Mutating a minibinder against a universal stress family protein

The target, a universal stress family protein from Cyanophyceae: MFDKLLFPIDNSRETSHALPLVADIAQRYKSQVYLLSVLDDTELDPERAEQARQNIHNLLKQTESGLHQIGLSNVKSEYREGKVPFVICDVADELEISLIVMGCRGLTLSGEGQNNSVSHRVIDLSPCPVLVVP

The starting design, an 81-residue minibinder: NELEELKEEFLNLVELLKELKGEEYVEELLESVGFEEENEEVYYKVMEILLSELEKSDYPSVKLFARKNKKILKLKYKKNN

Here is the predicted structure of the unmutated complex.
Amino acid sequence: MFDKLLFPIDNSRETSHALPLVADIAQRYKSQVYLLSVLDDTELDPERAEQARQNIHNLLKQTESGLHQIGLSNVKSEYREGKVPFVICDVADELEISLIVMGCRGLTLSGEGQNNSVSHRVIDLSPCPVLVVP
Amino acid sequence: NELEELKEEFLNLVELLKELKGEEYVEELLESVGFEEENEEVYYKVMEILLSELEKSDYPSVKLFARKNKKILKLKYKKNN
Repeated sequence: MFDKLLFPIDNSRETSHALPLVADIAQRYKSQVYLLSVLDDTELDPERAEQARQNIHNLLKQTESGLHQIGLSNVKSEYREGKVPFVICDVADELEISLIVMGCRGLTLSGEGQNNSVSHRVIDLSPCPVLVVP
Repeated sequence: NELEELKEEFLNLVELLKELKGEEYVEELLESVGFEEENEEVYYKVMEILLSELEKSDYPSVKLFARKNKKILKLKYKKNN
């Protein structure tokens, strides 16, 4: 009974790989999908922060449109600022999310040899089940 | 073994607080409480302090985590003492 799905997204390949799974689950359970993008504006100057906000706006619109094209109309976009894993869990509690679906290594601050600290921290703090997509 | 499990839990709390408050803040906190020896009583004492710091967080999910784990820690201490 996954009435509300939270799908935190960024521009990573892991997010792209998780998208079909989110769509499949949402169609089977007739779920409301919440797309979430989080801006961690630590150490961003105002110009780069504005660019990041615009990029996030475009990402959310593109992802929402992609889901609509495959038949999923029950999609809402959410934007938050703060530290990524804590915001994800706070939003999940706020919206009474029944399942978080996220990539294993996406949503990191660096594009370098990352570890999966965001997903690990989300699992520690989540108010609901978490599906981690490798 | 219980001491190794406690140590792992301790290190997780240290890292979580570092993610929220920064490494220098946590290092100064640990120095101020006199963390000197690895034994169960020191771990319980310092972990309670770390959880109390986490409970002050503006992130509701962190506050709830801290409250839950303070109760768990208290129960483990009573069971072992």

The target site is mostly helical, mixing nonpolar P85, F86, C89 and L125 with charged K83, D90, D93, R121 and D124. The binder faces it with helix 1, helix 4 and the loop residue Y59. All structures and binding outcomes here are computed predictions, not measurements. Each round mutates the baseline, meaning the best binder so far, and is compared with it.

1. Problem: In binder helix 1, E15 grazes target R121, L16 rests on target F86 and R121, and E19 forms a salt bridge with R121. In helix 4, S61 touches target C89 and hydrogen-bonds to D90. Do E15N, L16Y, E19Y and S61N together hurt binding? Solution: Yes, predicted binding suffers, and no reliable pose emerges. Two bulky tyrosines may crowd the interface, but no single mutation can be blamed.

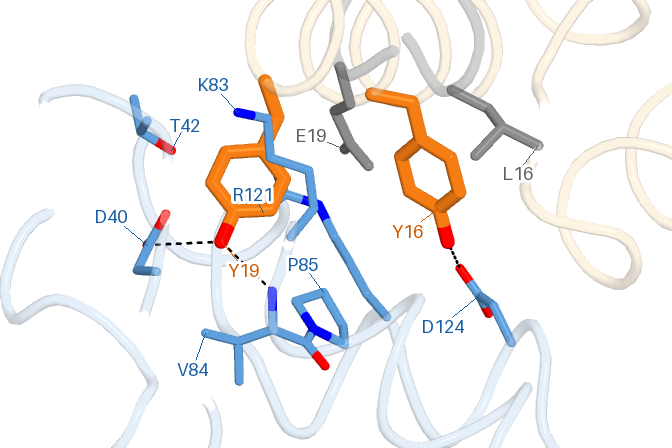
E19Y and L16Y near target K83, P85 and R121, with old side chains gray, new ones orange and target residues blue. The close-ups each come from a single predicted structure, whose polar contacts are dashed; the discussion ignores those that don't recur across predictions.

2. Problem: Binder Y59 lies against target F86 and D90 and hydrogen-bonds to the K83 backbone. Does Y59H reduce affinity? Solution: No, predicted affinity is about the same, and the baseline stays. Histidine keeps the packing and hydrogen-bonds to D90 instead, while binder E19 gains a backbone hydrogen bond to K83 and binder P60 leaves D90. Another polar ring seems an adequate substitute.

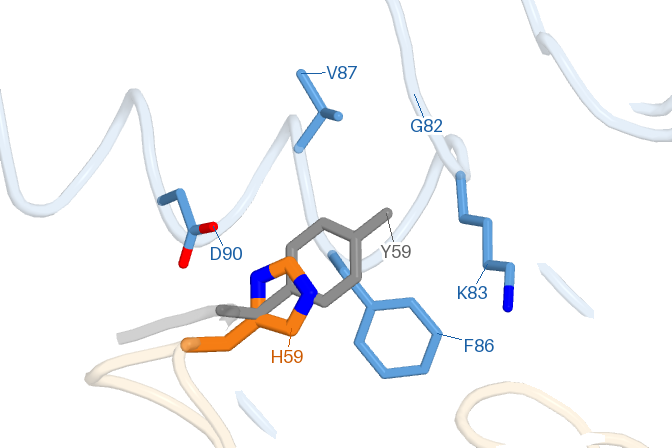
Y59H beside target K83, F86 and D90.

3. Problem: Binder L16, in helix 1, contacts target F86 and R121. Is L16K a gain, a loss or neutral for binding? Solution: A predicted loss, with no dependable pose. Lysine probably fits poorly because it replaces nonpolar packing with a positive charge beside an arginine.

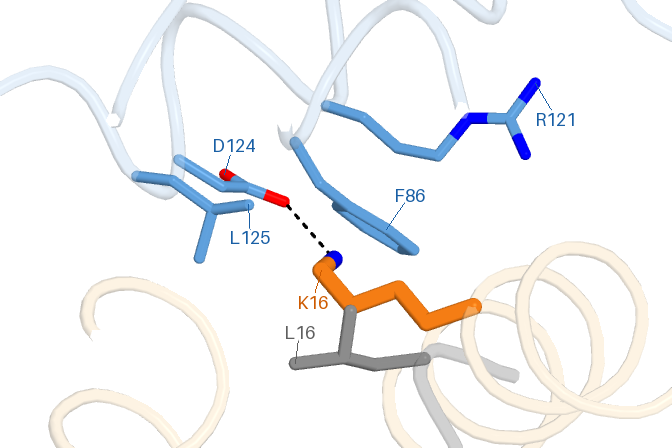
L16K near target F86, R121 and D124.

4. Problem: Binder Y59 reaches from its loop to target K83, F86 and D90. Would Y59K make binding worse or better? Solution: Far worse, by prediction, and the binder cannot be placed with confidence. Unlike histidine, lysine has no ring to lay against F86, and its charge may be unwelcome near K83.

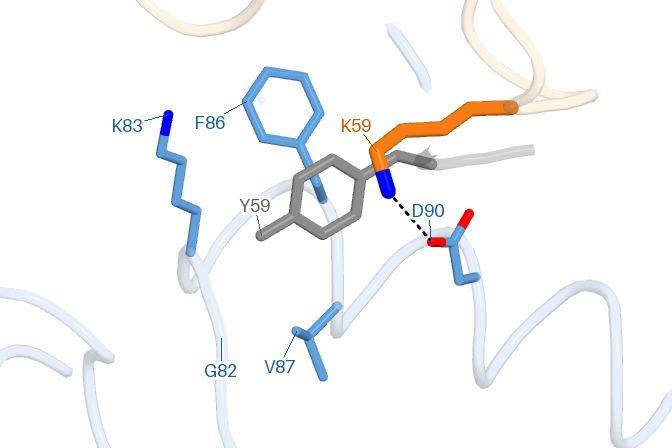
Y59K with target K83, F86 and D90.

5. Problem: Binder F65, in helix 4, leans on target L125. Does F65I hurt binding? Solution: Yes, it is expected to, and the pose becomes uncertain. Isoleucine is also nonpolar, so the likely shortfall lies in reach or shape.

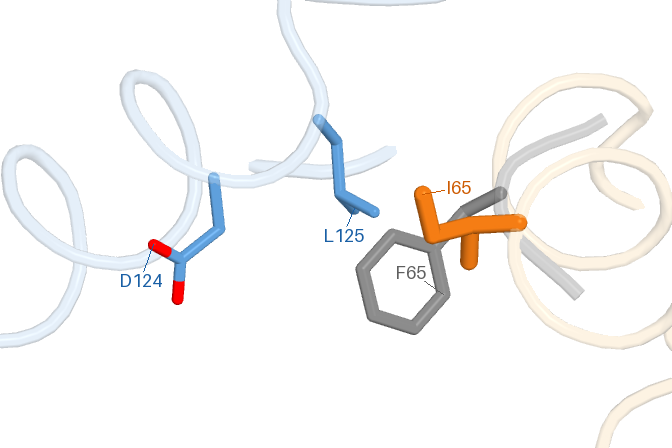
F65I beside target D124 and L125.

6. Problem: Binder N12, in helix 1, hydrogen-bonds to target R121, and binder Y59 meets target K83, F86 and D90. Binder L29 (helix 2) and I49 (helix 3) make no lasting contact. Do N12E, L29Y, I49E and Y59H reduce affinity? Solution: No, computed affinity stays about level, and none is kept. Binder H59 again bonds to D90, while E12 only brushes R121. Binder P60 and S61 lose their D90 contacts, and S61 picks up target L125. These shifts may offset one another.

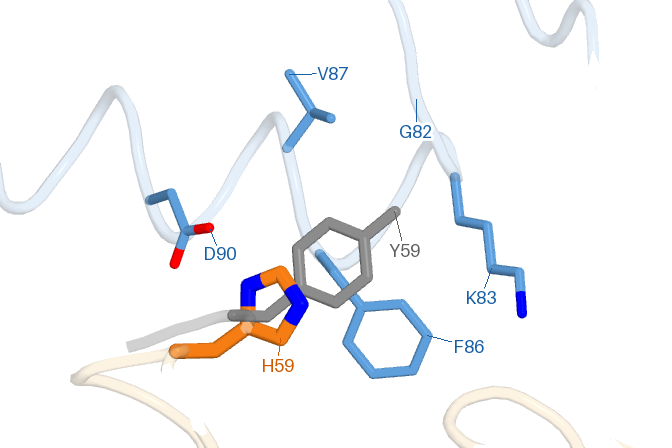
Y59H among target K83, F86, V87 and D90.

7. Problem: Binder E19, in helix 1, forms a salt bridge with target R121. Is E19L a gain, a loss or neutral? Solution: A predicted gain, and it enters the baseline. Leucine gives up the bridge and settles against target K83, P85 and F86. Covering this largely nonpolar patch is probably worth more than a charge pair that competes with water.

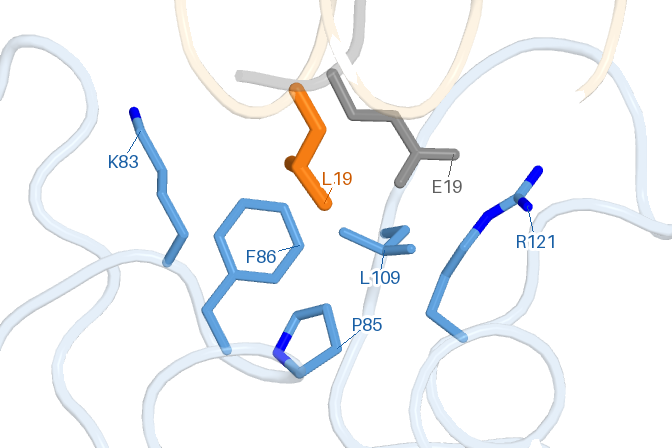
E19L with target K83, P85, F86 and R121.

8. Problem: Binder Y59 touches target K83, F86 and D90. In helix 4, P60, V62 and F65 touch target D90, F86 and L125, respectively. Would Y59I, P60N, V62F and F65L make binding worse or better? Solution: Worse in the model, so they are dropped. The binder adopts a different pose, with I59 on target R28 and Y29, N60 grazing target D24, and F62 and L65 around target L131. Changing so many contact residues presumably spoils the original fit.

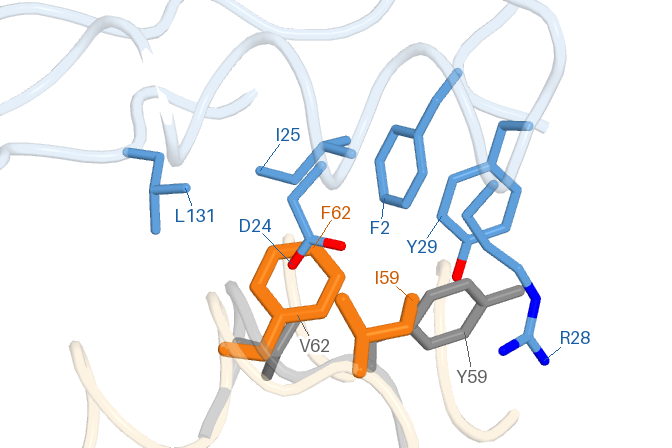
Y59I and V62F near target F2, I25, R28, Y29 and L131, with the baseline binder overlaid on the variant's pose.

9. Problem: Binder L64, in helix 4, has no stable contact with the target. Does L64K hurt binding? Solution: No, it is predicted to help, and it joins E19L in the baseline. Lysine forms a salt bridge with target D93, apparently extending the interface without sacrificing an existing contact.

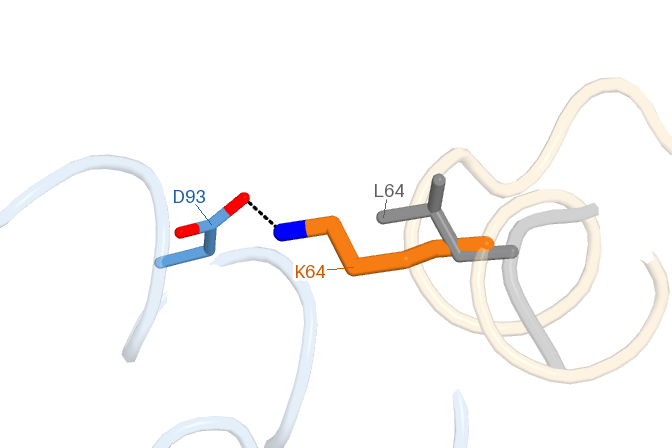
L64K and target D93.

10. Problem: Binder L20, in helix 1, sits against target F86. Does L20I reduce affinity? Solution: Yes, predicted affinity falls sharply. Isoleucine still touches F86, so the contacts do not explain the drop. Branching closer to the backbone may disturb the helix or its packing.

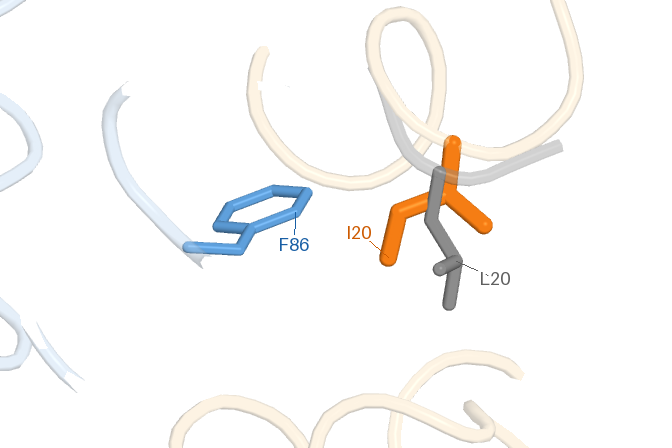
L20I beside target F86.

11. Problem: Binder K76, far along helix 4, makes no persistent target contact. Is K76R a gain, a loss or neutral? Solution: Neutral by prediction, so the baseline stands. Arginine also stays clear of the target and preserves the charge, which probably explains the indifference.

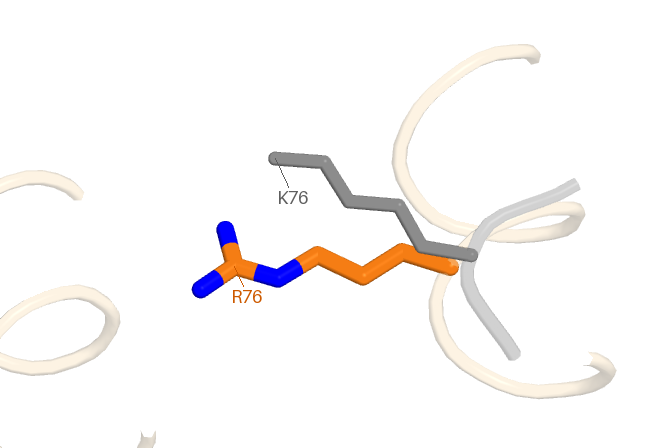
K76R, with no target residue close enough to draw.

12. Problem: Binder N12 now hydrogen-bonds to target D124. Binder L20 and Y59 share target F86, Y59 also meets target K83 and D90, and binder L29 lies outside the interface. Would N12E, L20I, L29I and Y59E make binding worse or better? Solution: Far worse, as computed, with no trustworthy pose. L20I alone could account for this, though the new glutamates may also repel D124 and D90.

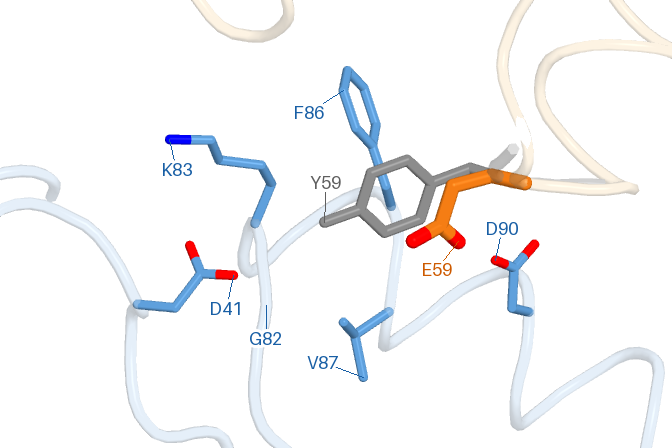
Y59E near target K83, F86 and D90, with the variant overlaid on the baseline pose.

13. Problem: Binder L19 covers target P85 and F86. Does L19E hurt binding? Solution: Yes, modelled binding weakens. The salt bridge to target R121 returns but apparently cannot repay the lost packing, in agreement with round 7.

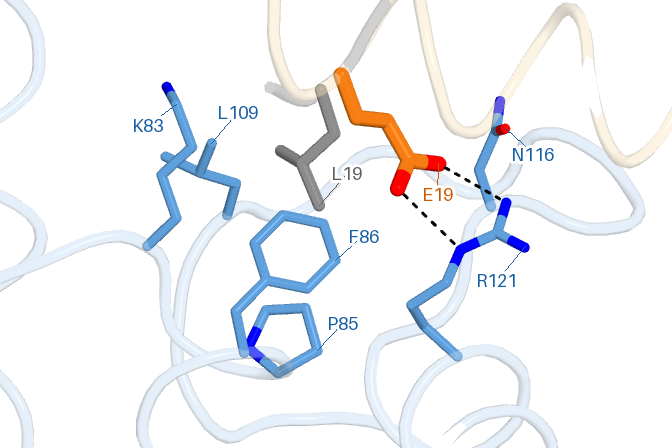
L19E with target P85, F86 and R121.

14. Problem: Binder L19 rests on target P85 and F86, while binder E8 (helix 1), V42 and E48 (both helix 3) lack steady partners on the target. Do E8K, L19E, V42E and E48D reduce affinity? Solution: Yes, predicted affinity declines. E19 pairs with target R121, and the other three remain out of contact. L19E is the likeliest cause, given its effect alone.

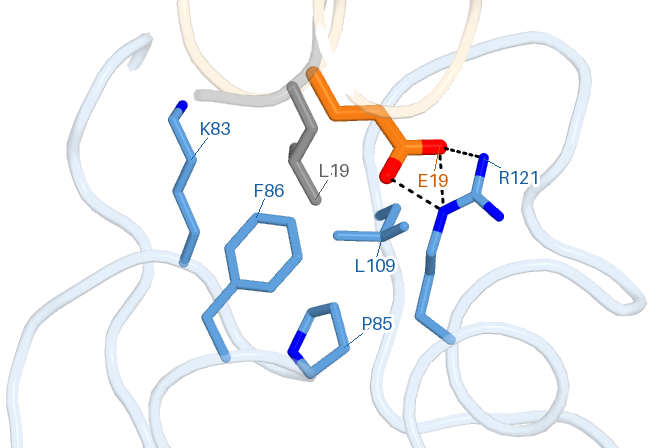
L19E near target P85, F86, L109 and R121.

15. Problem: Binder N12 bonds to target D124, and binder L19, Y59 and V62 surround target F86, with Y59 also reaching target K83 and D90. Is the combination of N12E, L19E, Y59E and V62I a gain, a loss or neutral? Solution: A large predicted loss, without a reliable pose. It plausibly strips cover from F86 while placing negative charges near two target aspartates.

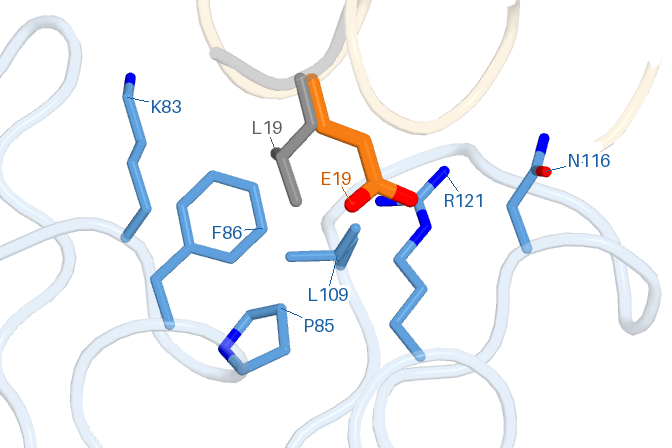
L19E near target P85, F86 and R121, with the variant superimposed on the baseline pose.

16. Problem: In binder helix 1, E15 skims target N116 and R121, and L16 contacts target F86 and R121. In helix 4, K64 pairs with target D93, and F65 lies on target D124 and L125. Would E15K, L16F, K64R and F65M make binding worse or better? Solution: Far worse, the prediction says. Yet binder F16 adds contacts with D124 and L125, and R64 keeps the bridge, although M65 retains only L125. Crowding by F16, repulsion between binder K15 and target R121, or the missing ring at 65 could each contribute.

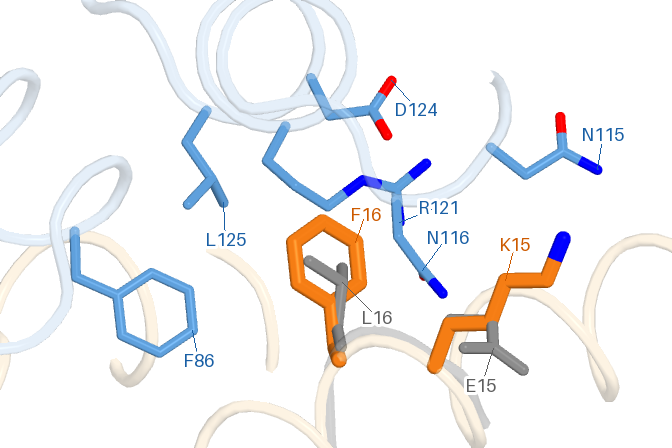
L16F and E15K with target F86, N115, R121, D124 and L125.

17. Problem: Binder L16 touches target F86 and R121, and binder P60, at the start of helix 4, touches target D90. Binder E31 (helix 2) and L75 (helix 4) have no regular contact. Do L16I, E31K, P60R and L75I hurt binding? Solution: No, predicted binding improves, and all four enter the baseline. R60 makes a backbone hydrogen bond to D90 and a salt bridge with target D93. I16 keeps leucine's partners, and the other two stay off the interface. The arginine is a plausible contributor, but no variant isolates it.

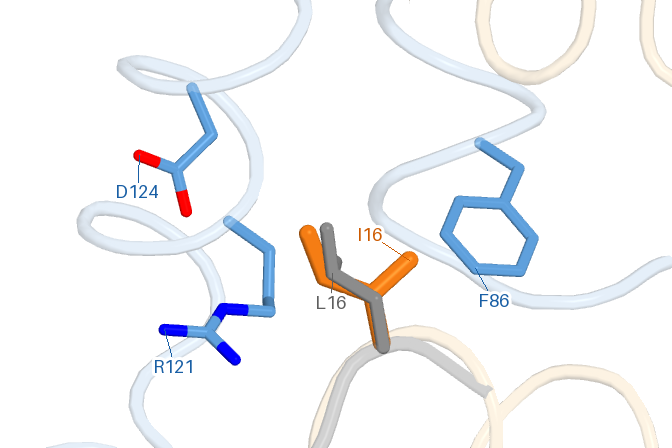
L16I beside target F86, R121 and D124.

18. Problem: Binder L19 now covers target P85, F86 and L109, and binder V62 also meets F86. Binder K45 and S52, in helix 3, make no sustained contact. Do L19E, K45E, S52N and V62I reduce affinity? Solution: Yes, computed affinity drops, and the baseline holds. E19 bridges to target R121, and both E19 and I62 touch F86. However, binder I16 loses F86, binder S61 loses its bond to the F86 backbone, and binder F65 loses target D124. Removing L19 probably matters again, though V62I may contribute.

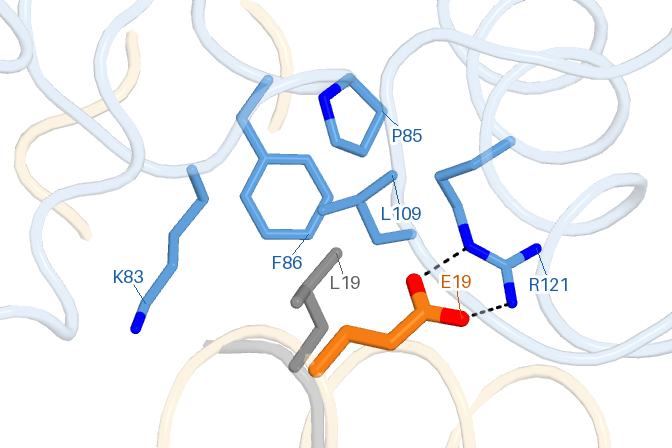
L19E among target P85, F86, L109 and R121.

The best design comes from round 17 and is predicted to bind far better than the start. It carries L16I, E19L, E31K, P60R, L64K and L75I, and its interface is modelled with confidence.

Its sequence: NELEELKEEFLNLVEILKLLKGEEYVEELLKSVGFEEENEEVYYKVMEILLSELEKSDYRSVKKFARKNKKILKIKYKKNN

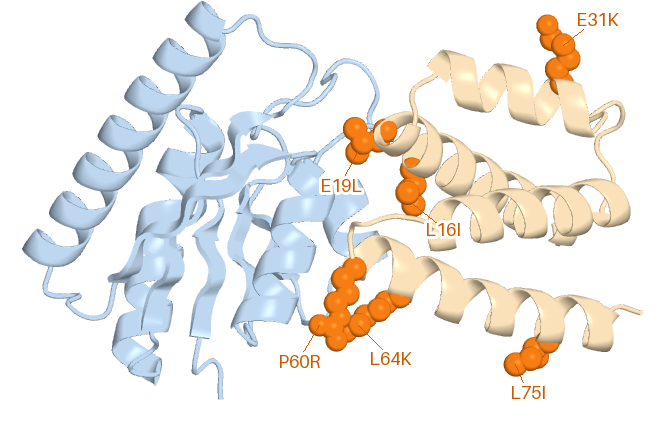
The final complex, with the target pale blue, the binder pale orange and side chains that differ from the start as orange spheres.

The predictions favor a nonpolar cluster around target F86, built from leucine or isoleucine at binder position 16, leucines at 19 and 20, and valine at 62. They also favor a polar ring at 59, tyrosine or histidine, and phenylalanine at 65 against target L125. Around that cluster, the best design uses serine at 61 to bond with target D90 and asparagine at 12 to bond with target R121 and D124. Positive charge facing target D93 is favored, from lysine at 64 and possibly arginine at 60.

The predictions argue against lysine at 16 or 59, glutamate at 19 despite its salt bridge, and isoleucine at 20 or 65. On this target, even a swap between similar nonpolar side chains can carry a large predicted cost.